The target is the helix-turn-helix protein from Nitratireductor basaltis.

Target sequence: MKLKQYLETTGTSQATLADALRISQAAISRYVRGERFPDRNMILKIQRATKGKVKPRDWFEEEGEAA

Starting antibody Fv, numbered sequentially along each chain: VH: QVQLVQSGAEVKKPGSSVKVSCKASGGISRLLAISWVRQAPGQGLEWMGWILLRFGVTNYAQKFQGRVIITADESSNTAYMELNSLKSEDTAVYYCAKTYKSLDDGEYGYVLLILDIWGQGTMVTVSS VL: DIVLTQTPLSLPVSLGDQASISCRSSQSLLYSEGFNSLHWYLQKPGQSPKLLIYKASNRASGVPDRFSGSGSGTDFTLKISRVEAEDLGVYFCSQGTYLTPFTFGAGTKLELK

All structures and binding effects here are predictions, not measurements, and may be mistaken.

With the starting design as the baseline, heavy-chain F55→M lowers predicted affinity for the target. The phenylalanine, in CDR-H2, lies against the target's loop residues E35, R36 and F37, whereas the methionine variant cannot be placed reliably. A flexible chain may be a poor substitute for a flat ring here.

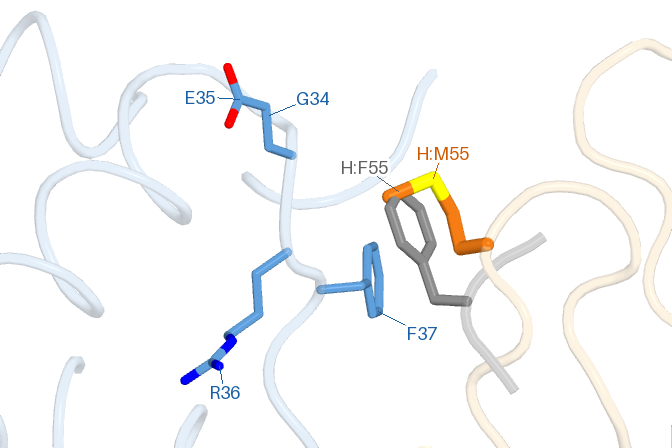
Heavy-chain F55→M beside target E35, R36 and F37, with the old side chain gray, the new one orange and target residues blue. Here and below, any dashes link polar atoms that lie close in one sampled model; the text counts only contacts that most of the models share.

Introduced together, heavy-chain L32→G + L103→V are a predicted setback for binding. Both leucines touch target F60, and heavy-chain L103, in CDR-H3, also reaches target R57 and E62. The variant's binding geometry is uncertain. Shorter side chains probably leave the target's ring less covered, though neither swap can be blamed alone.

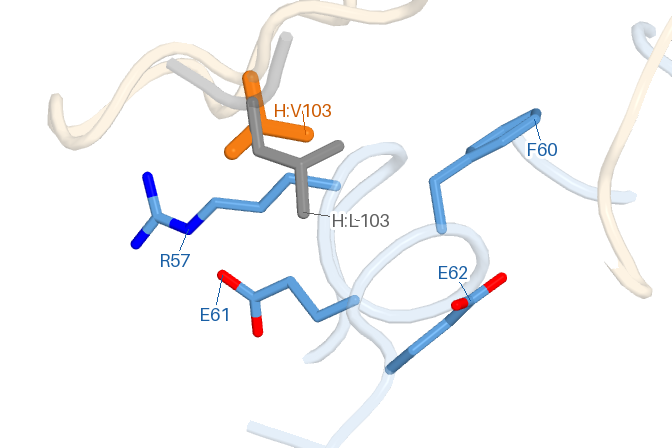
Heavy-chain L103→V with target R57, F60, E61 and E62.

In silico, the light-chain Y98→R variant's affinity declines sharply relative to the baseline. This CDR-L3 tyrosine hydrogen-bonds to the backbone of target P38 and nestles among target R40, I43 and F60. Arginine yields no dependable arrangement, plausibly because it removes the ring and brings a positive charge near target R40.

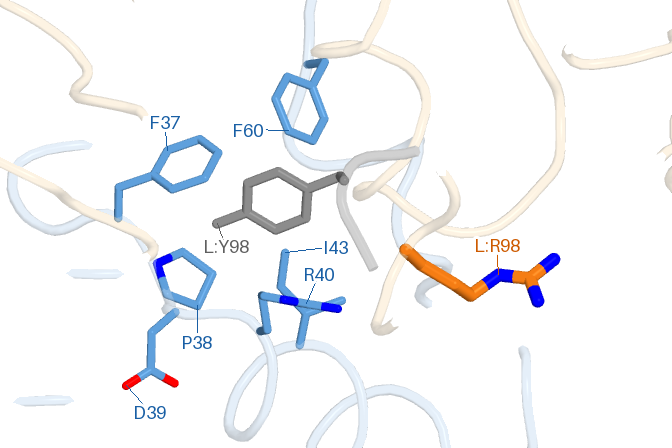
Light-chain Y98→R, laid onto the earlier pose, with target P38, R40, I43 and F60.

Against the same baseline, heavy-chain F55→Q lowers computed affinity. The model no longer settles on how the partners meet. A polar amide presumably cannot replace the broad surface that phenylalanine offers target E35, R36 and F37.

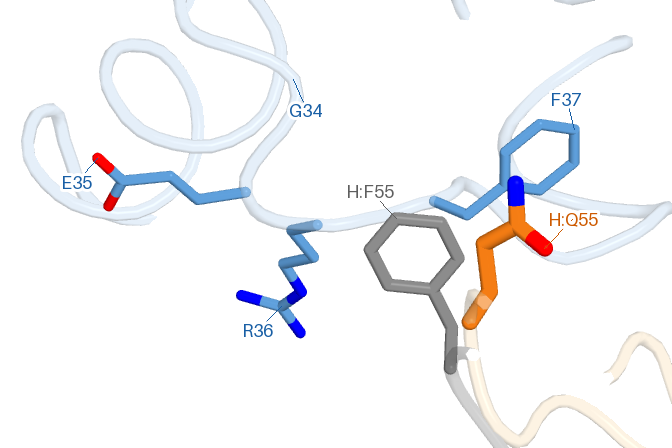
Heavy-chain F55→Q, superimposed on the earlier pose, beside target G34 through F37.

The pair heavy-chain G109→A + light-chain L99→E is a setback for modelled binding. The glycine shares a backbone-to-backbone hydrogen bond with target R57, and the leucine rests on target R40, L44 and P56. The new contacts are unresolved. An added methyl could crowd the backbone pairing, or a carboxylate could sit poorly on the partly nonpolar patch.

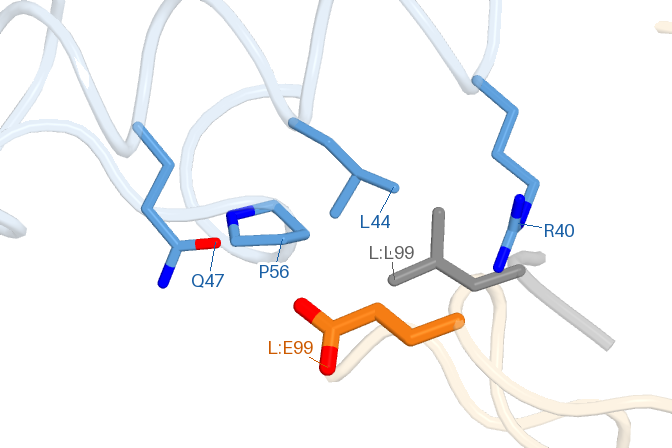
Light-chain L99→E with target R40, L44, Q47 and P56.

The heavy-chain F55→I variant's predicted affinity falls below the baseline. Isoleucine is hydrophobic, yet it gives no trustworthy placement where the ring meets target E35, R36 and F37. Taken with methionine and glutamine, this suggests that the site favors aromatic shape over greasiness alone.

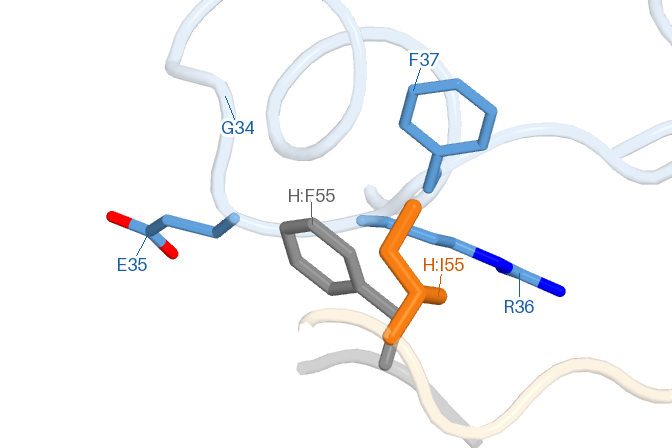
Heavy-chain F55→I, overlaid on the earlier pose, beside target G34 through F37.

With the starting design still the baseline, heavy-chain D116→F raises predicted affinity. The CDR-H3 aspartate touches A67 at the target's C-terminus, while the phenylalanine lies on neighboring A66. A nonpolar ring likely suits these alanines, which follow several glutamates, better than another negative charge does. Elsewhere, heavy-chain L31 gains target F37 and F60, heavy-chain L32 loses target F60, and heavy-chain Y100 loses target A67. The swap is carried forward.

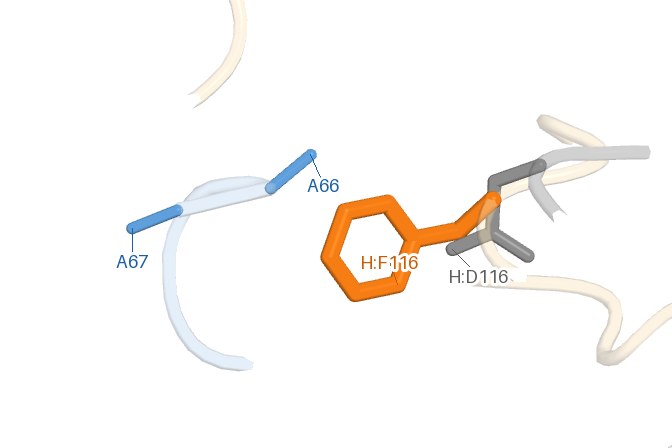
Heavy-chain D116→F with target A66 and A67.

Introduced into this new baseline, heavy-chain L103→E + light-chain Y54→R are a large predicted setback. The leucine lies across target R57, F60, E61 and E62, and the framework tyrosine touches target E65. No convincing complex emerges for the variant. Glutamate may be unwelcome beside an aromatic ring and acidic neighbors, but its effect cannot be separated from the arginine's.

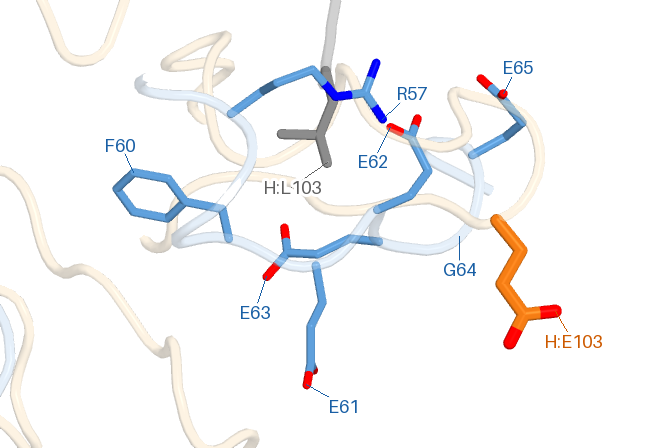
Heavy-chain L103→E, laid onto the earlier pose, with target R57 and F60 through E65.

In silico, the affinity of the heavy-chain L52→I + K101→H variant improves over the baseline. Isoleucine keeps the CDR-H2 contact with target F37. Histidine trades the lysine's salt bridge to target E63 for packing against that residue, while retaining a backbone hydrogen bond to it and contact with target F60. Heavy-chain F55 picks up target E35, and light-chain Y98 gains target F37 but loses target R40. Closer fit may outweigh the lost charge pair. The credit belongs to the swaps jointly, and both are kept.

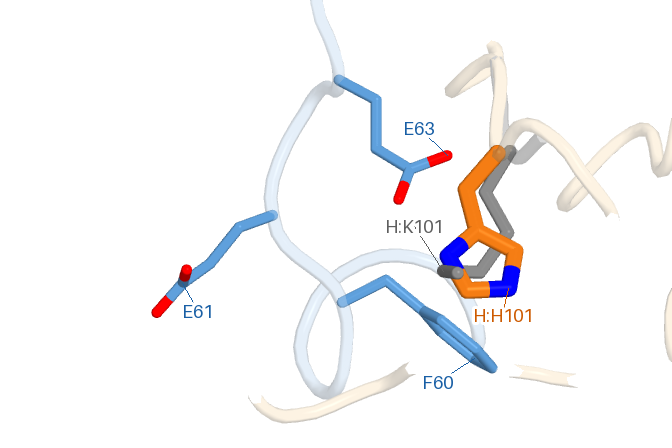
Heavy-chain K101→H with target F60, E61 and E63.

Light-chain F35→M keeps expected affinity at baseline. Neither side chain at this CDR-L1 position makes lasting contact with the target, which fits the lack of effect. The phenylalanine stays.

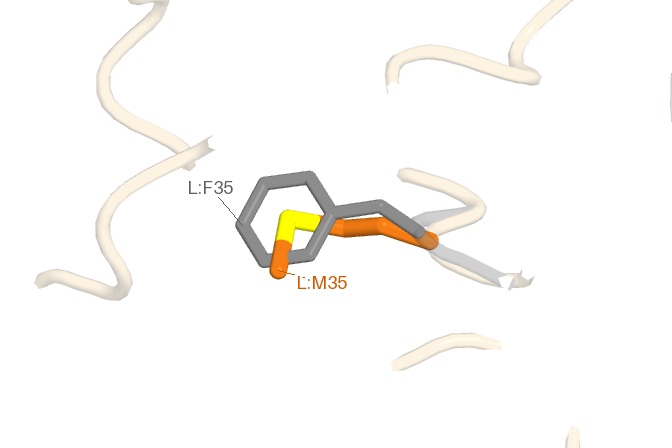
Light-chain F35→M, with no target residue near enough to draw.

In this binder, light-chain L99→I is a predicted improvement for binding. By this stage the leucine touches only target L44. Isoleucine holds that contact, leans on target R40 and hydrogen-bonds to it through its own backbone. Branching nearer the main chain may position CDR-L3 better against this helix. Although heavy-chain F116 loses its contact with target A66, the swap joins the baseline.

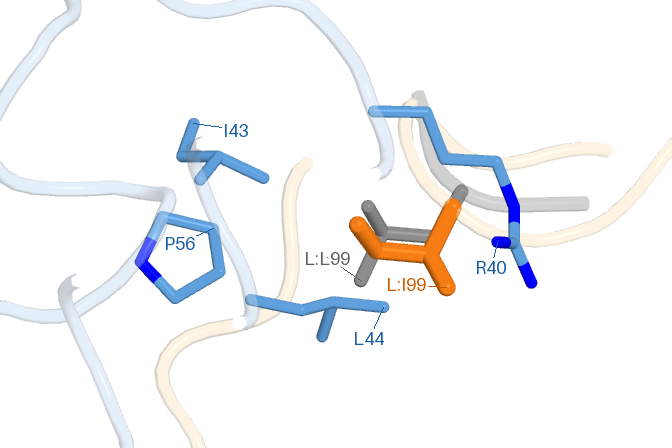
Light-chain L99→I with target R40, I43, L44 and P56.

Heavy-chain Y100→K leaves computed affinity about at baseline. The CDR-H3 tyrosine lies on target E63 and G64 and hydrogen-bonds to their backbone, whereas lysine only grazes them and target E65. General attraction to the acidic tail might offset the lost contacts. The swap is not kept.

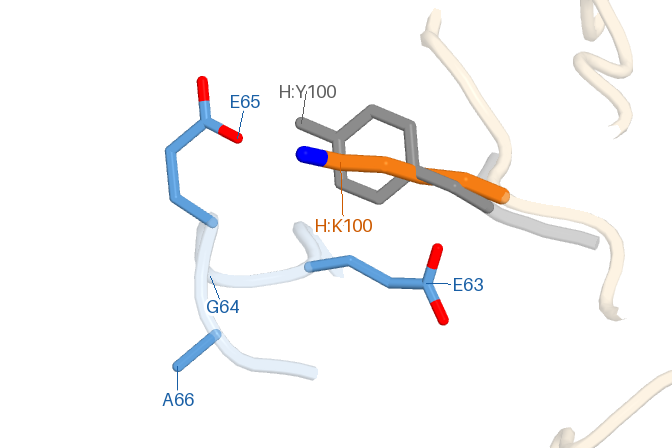
Heavy-chain Y100→K beside target E63 through A66.

The light-chain Y54→F variant's modelled affinity is on par with the baseline. Tyrosine merely brushes target E65 and A66. Phenylalanine settles on that alanine, as does heavy-chain F116, but these contacts bring no clear benefit. The hydroxyl seems dispensable, though the tyrosine is retained.

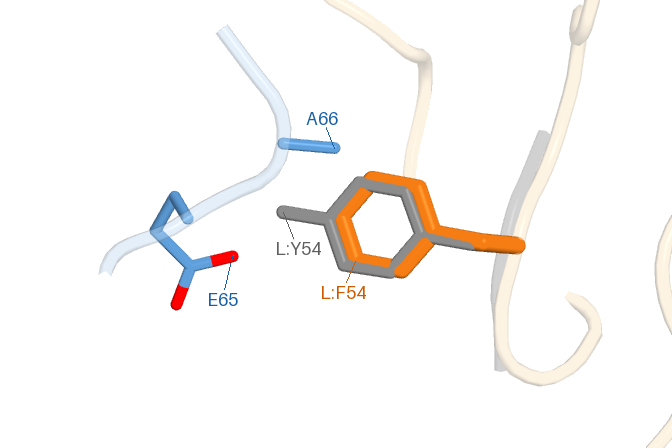
Light-chain Y54→F with target E65 and A66.

Compared with the baseline, heavy-chain A33→L raises predicted affinity. Neither residue at this CDR-H1 position touches the target steadily, so direct contacts do not explain the gain. Light-chain Y98 recovers its contact with target R40, hinting at an indirect effect on the binding loops. The leucine is carried forward.

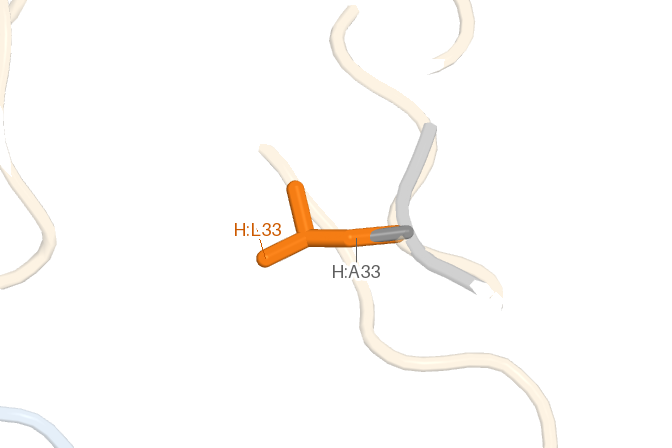
Heavy-chain A33→L, with no target residue close enough to show.

Together, heavy-chain T58→N + light-chain I99→D are a severe setback for predicted binding. The threonine's faint contact with target D39 fades with asparagine. Aspartate preserves the backbone hydrogen bond to target R40 but gives up the packing on target R40 and L44, a plausible cause that this paired trial cannot isolate. Heavy-chain H101 also loses a hydrogen bond to the backbone of target E61, and new contacts with target G34, Q47 and K55 do not compensate.

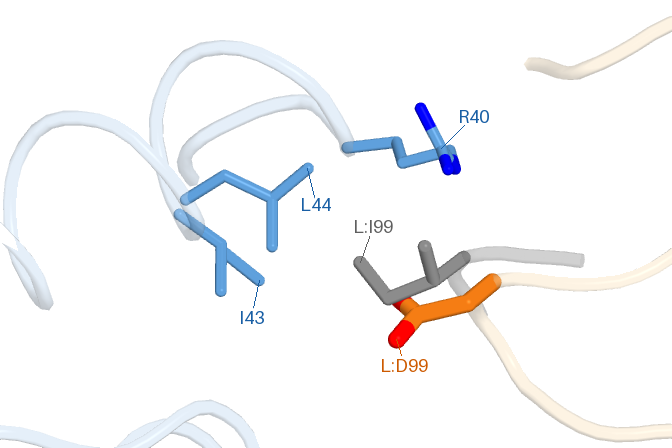
Light-chain I99→D with target R40, I43 and L44.

In silico, the heavy-chain R30→N variant's affinity roughly matches the baseline. Both side chains at this CDR-H1 position only skim target E61, so the positive charge appears to contribute little. The arginine remains.

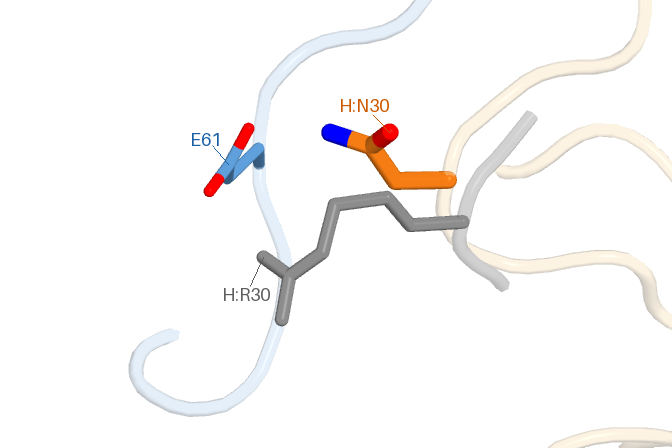
Heavy-chain R30→N with target E61.

Heavy-chain D104→S + light-chain I99→T hold predicted affinity near baseline. Serine keeps the aspartate's hydrogen bond to target R57, which is made through the binder's backbone. Threonine, branched like isoleucine, keeps the backbone bond to target R40 and the packing on target R40 and L44. Light-chain Y54 gains a hydrogen bond to target E65, while light-chain Y98 loses target R40. Neither swap is adopted.

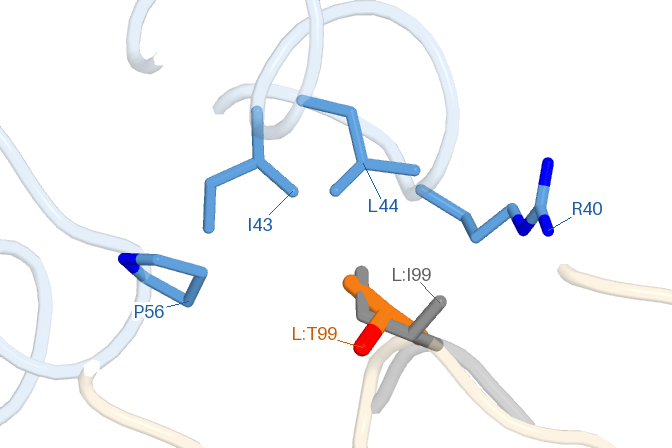
Light-chain I99→T with target R40, I43, L44 and P56.

The best design overall carries heavy-chain A33→L + L52→I + K101→H + D116→F and light-chain L99→I. It is predicted to bind far better than the starting antibody, and its interface is modelled with confidence.

Final sequence: VH: QVQLVQSGAEVKKPGSSVKVSCKASGGISRLLLISWVRQAPGQGLEWMGWIILRFGVTNYAQKFQGRVIITADESSNTAYMELNSLKSEDTAVYYCAKTYHSLDDGEYGYVLLILFIWGQGTMVTVSS VL: DIVLTQTPLSLPVSLGDQASISCRSSQSLLYSEGFNSLHWYLQKPGQSPKLLIYKASNRASGVPDRFSGSGSGTDFTLKISRVEAEDLGVYFCSQGTYITPFTFGAGTKLELK

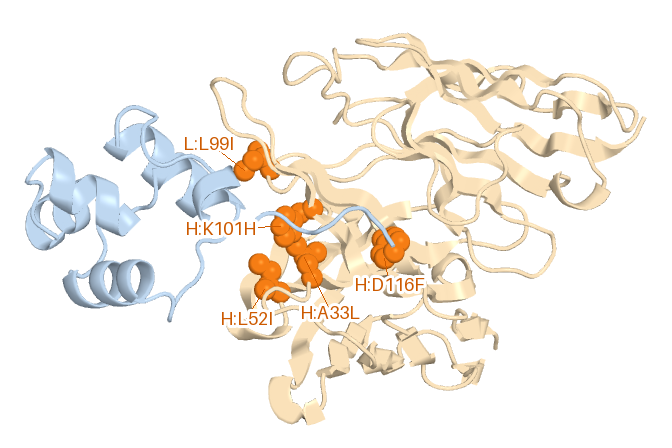
The whole final complex, with the target pale blue, the binder pale orange and side chains that differ from the start as orange spheres.

The predictions favor a binder that covers target F37 and F60 with aromatic and aliphatic side chains. Rings are preferred at heavy-chain 55 and light-chain 98, where tyrosine also bonds to the target's backbone. Heavy-chain L31, I52, H101, L103 and V111 complete the cover. Against target R40 and L44, light-chain 99 does best with an uncharged, beta-branched residue such as isoleucine. Near the target's terminal alanines, heavy-chain 116 favors phenylalanine over aspartate, and leucine at heavy-chain 33 seems to help indirectly. CDR-H3 holds target Q47, K55 and R57 largely through its backbone, so keeping heavy-chain G109 is prudent.

The clearest changes to avoid are nonaromatic residues at heavy-chain 55 and arginine at light-chain 98. Paired trials also argue, less directly, against acidic residues at heavy-chain 103 or light-chain 99, and against trimming the leucines around target F60.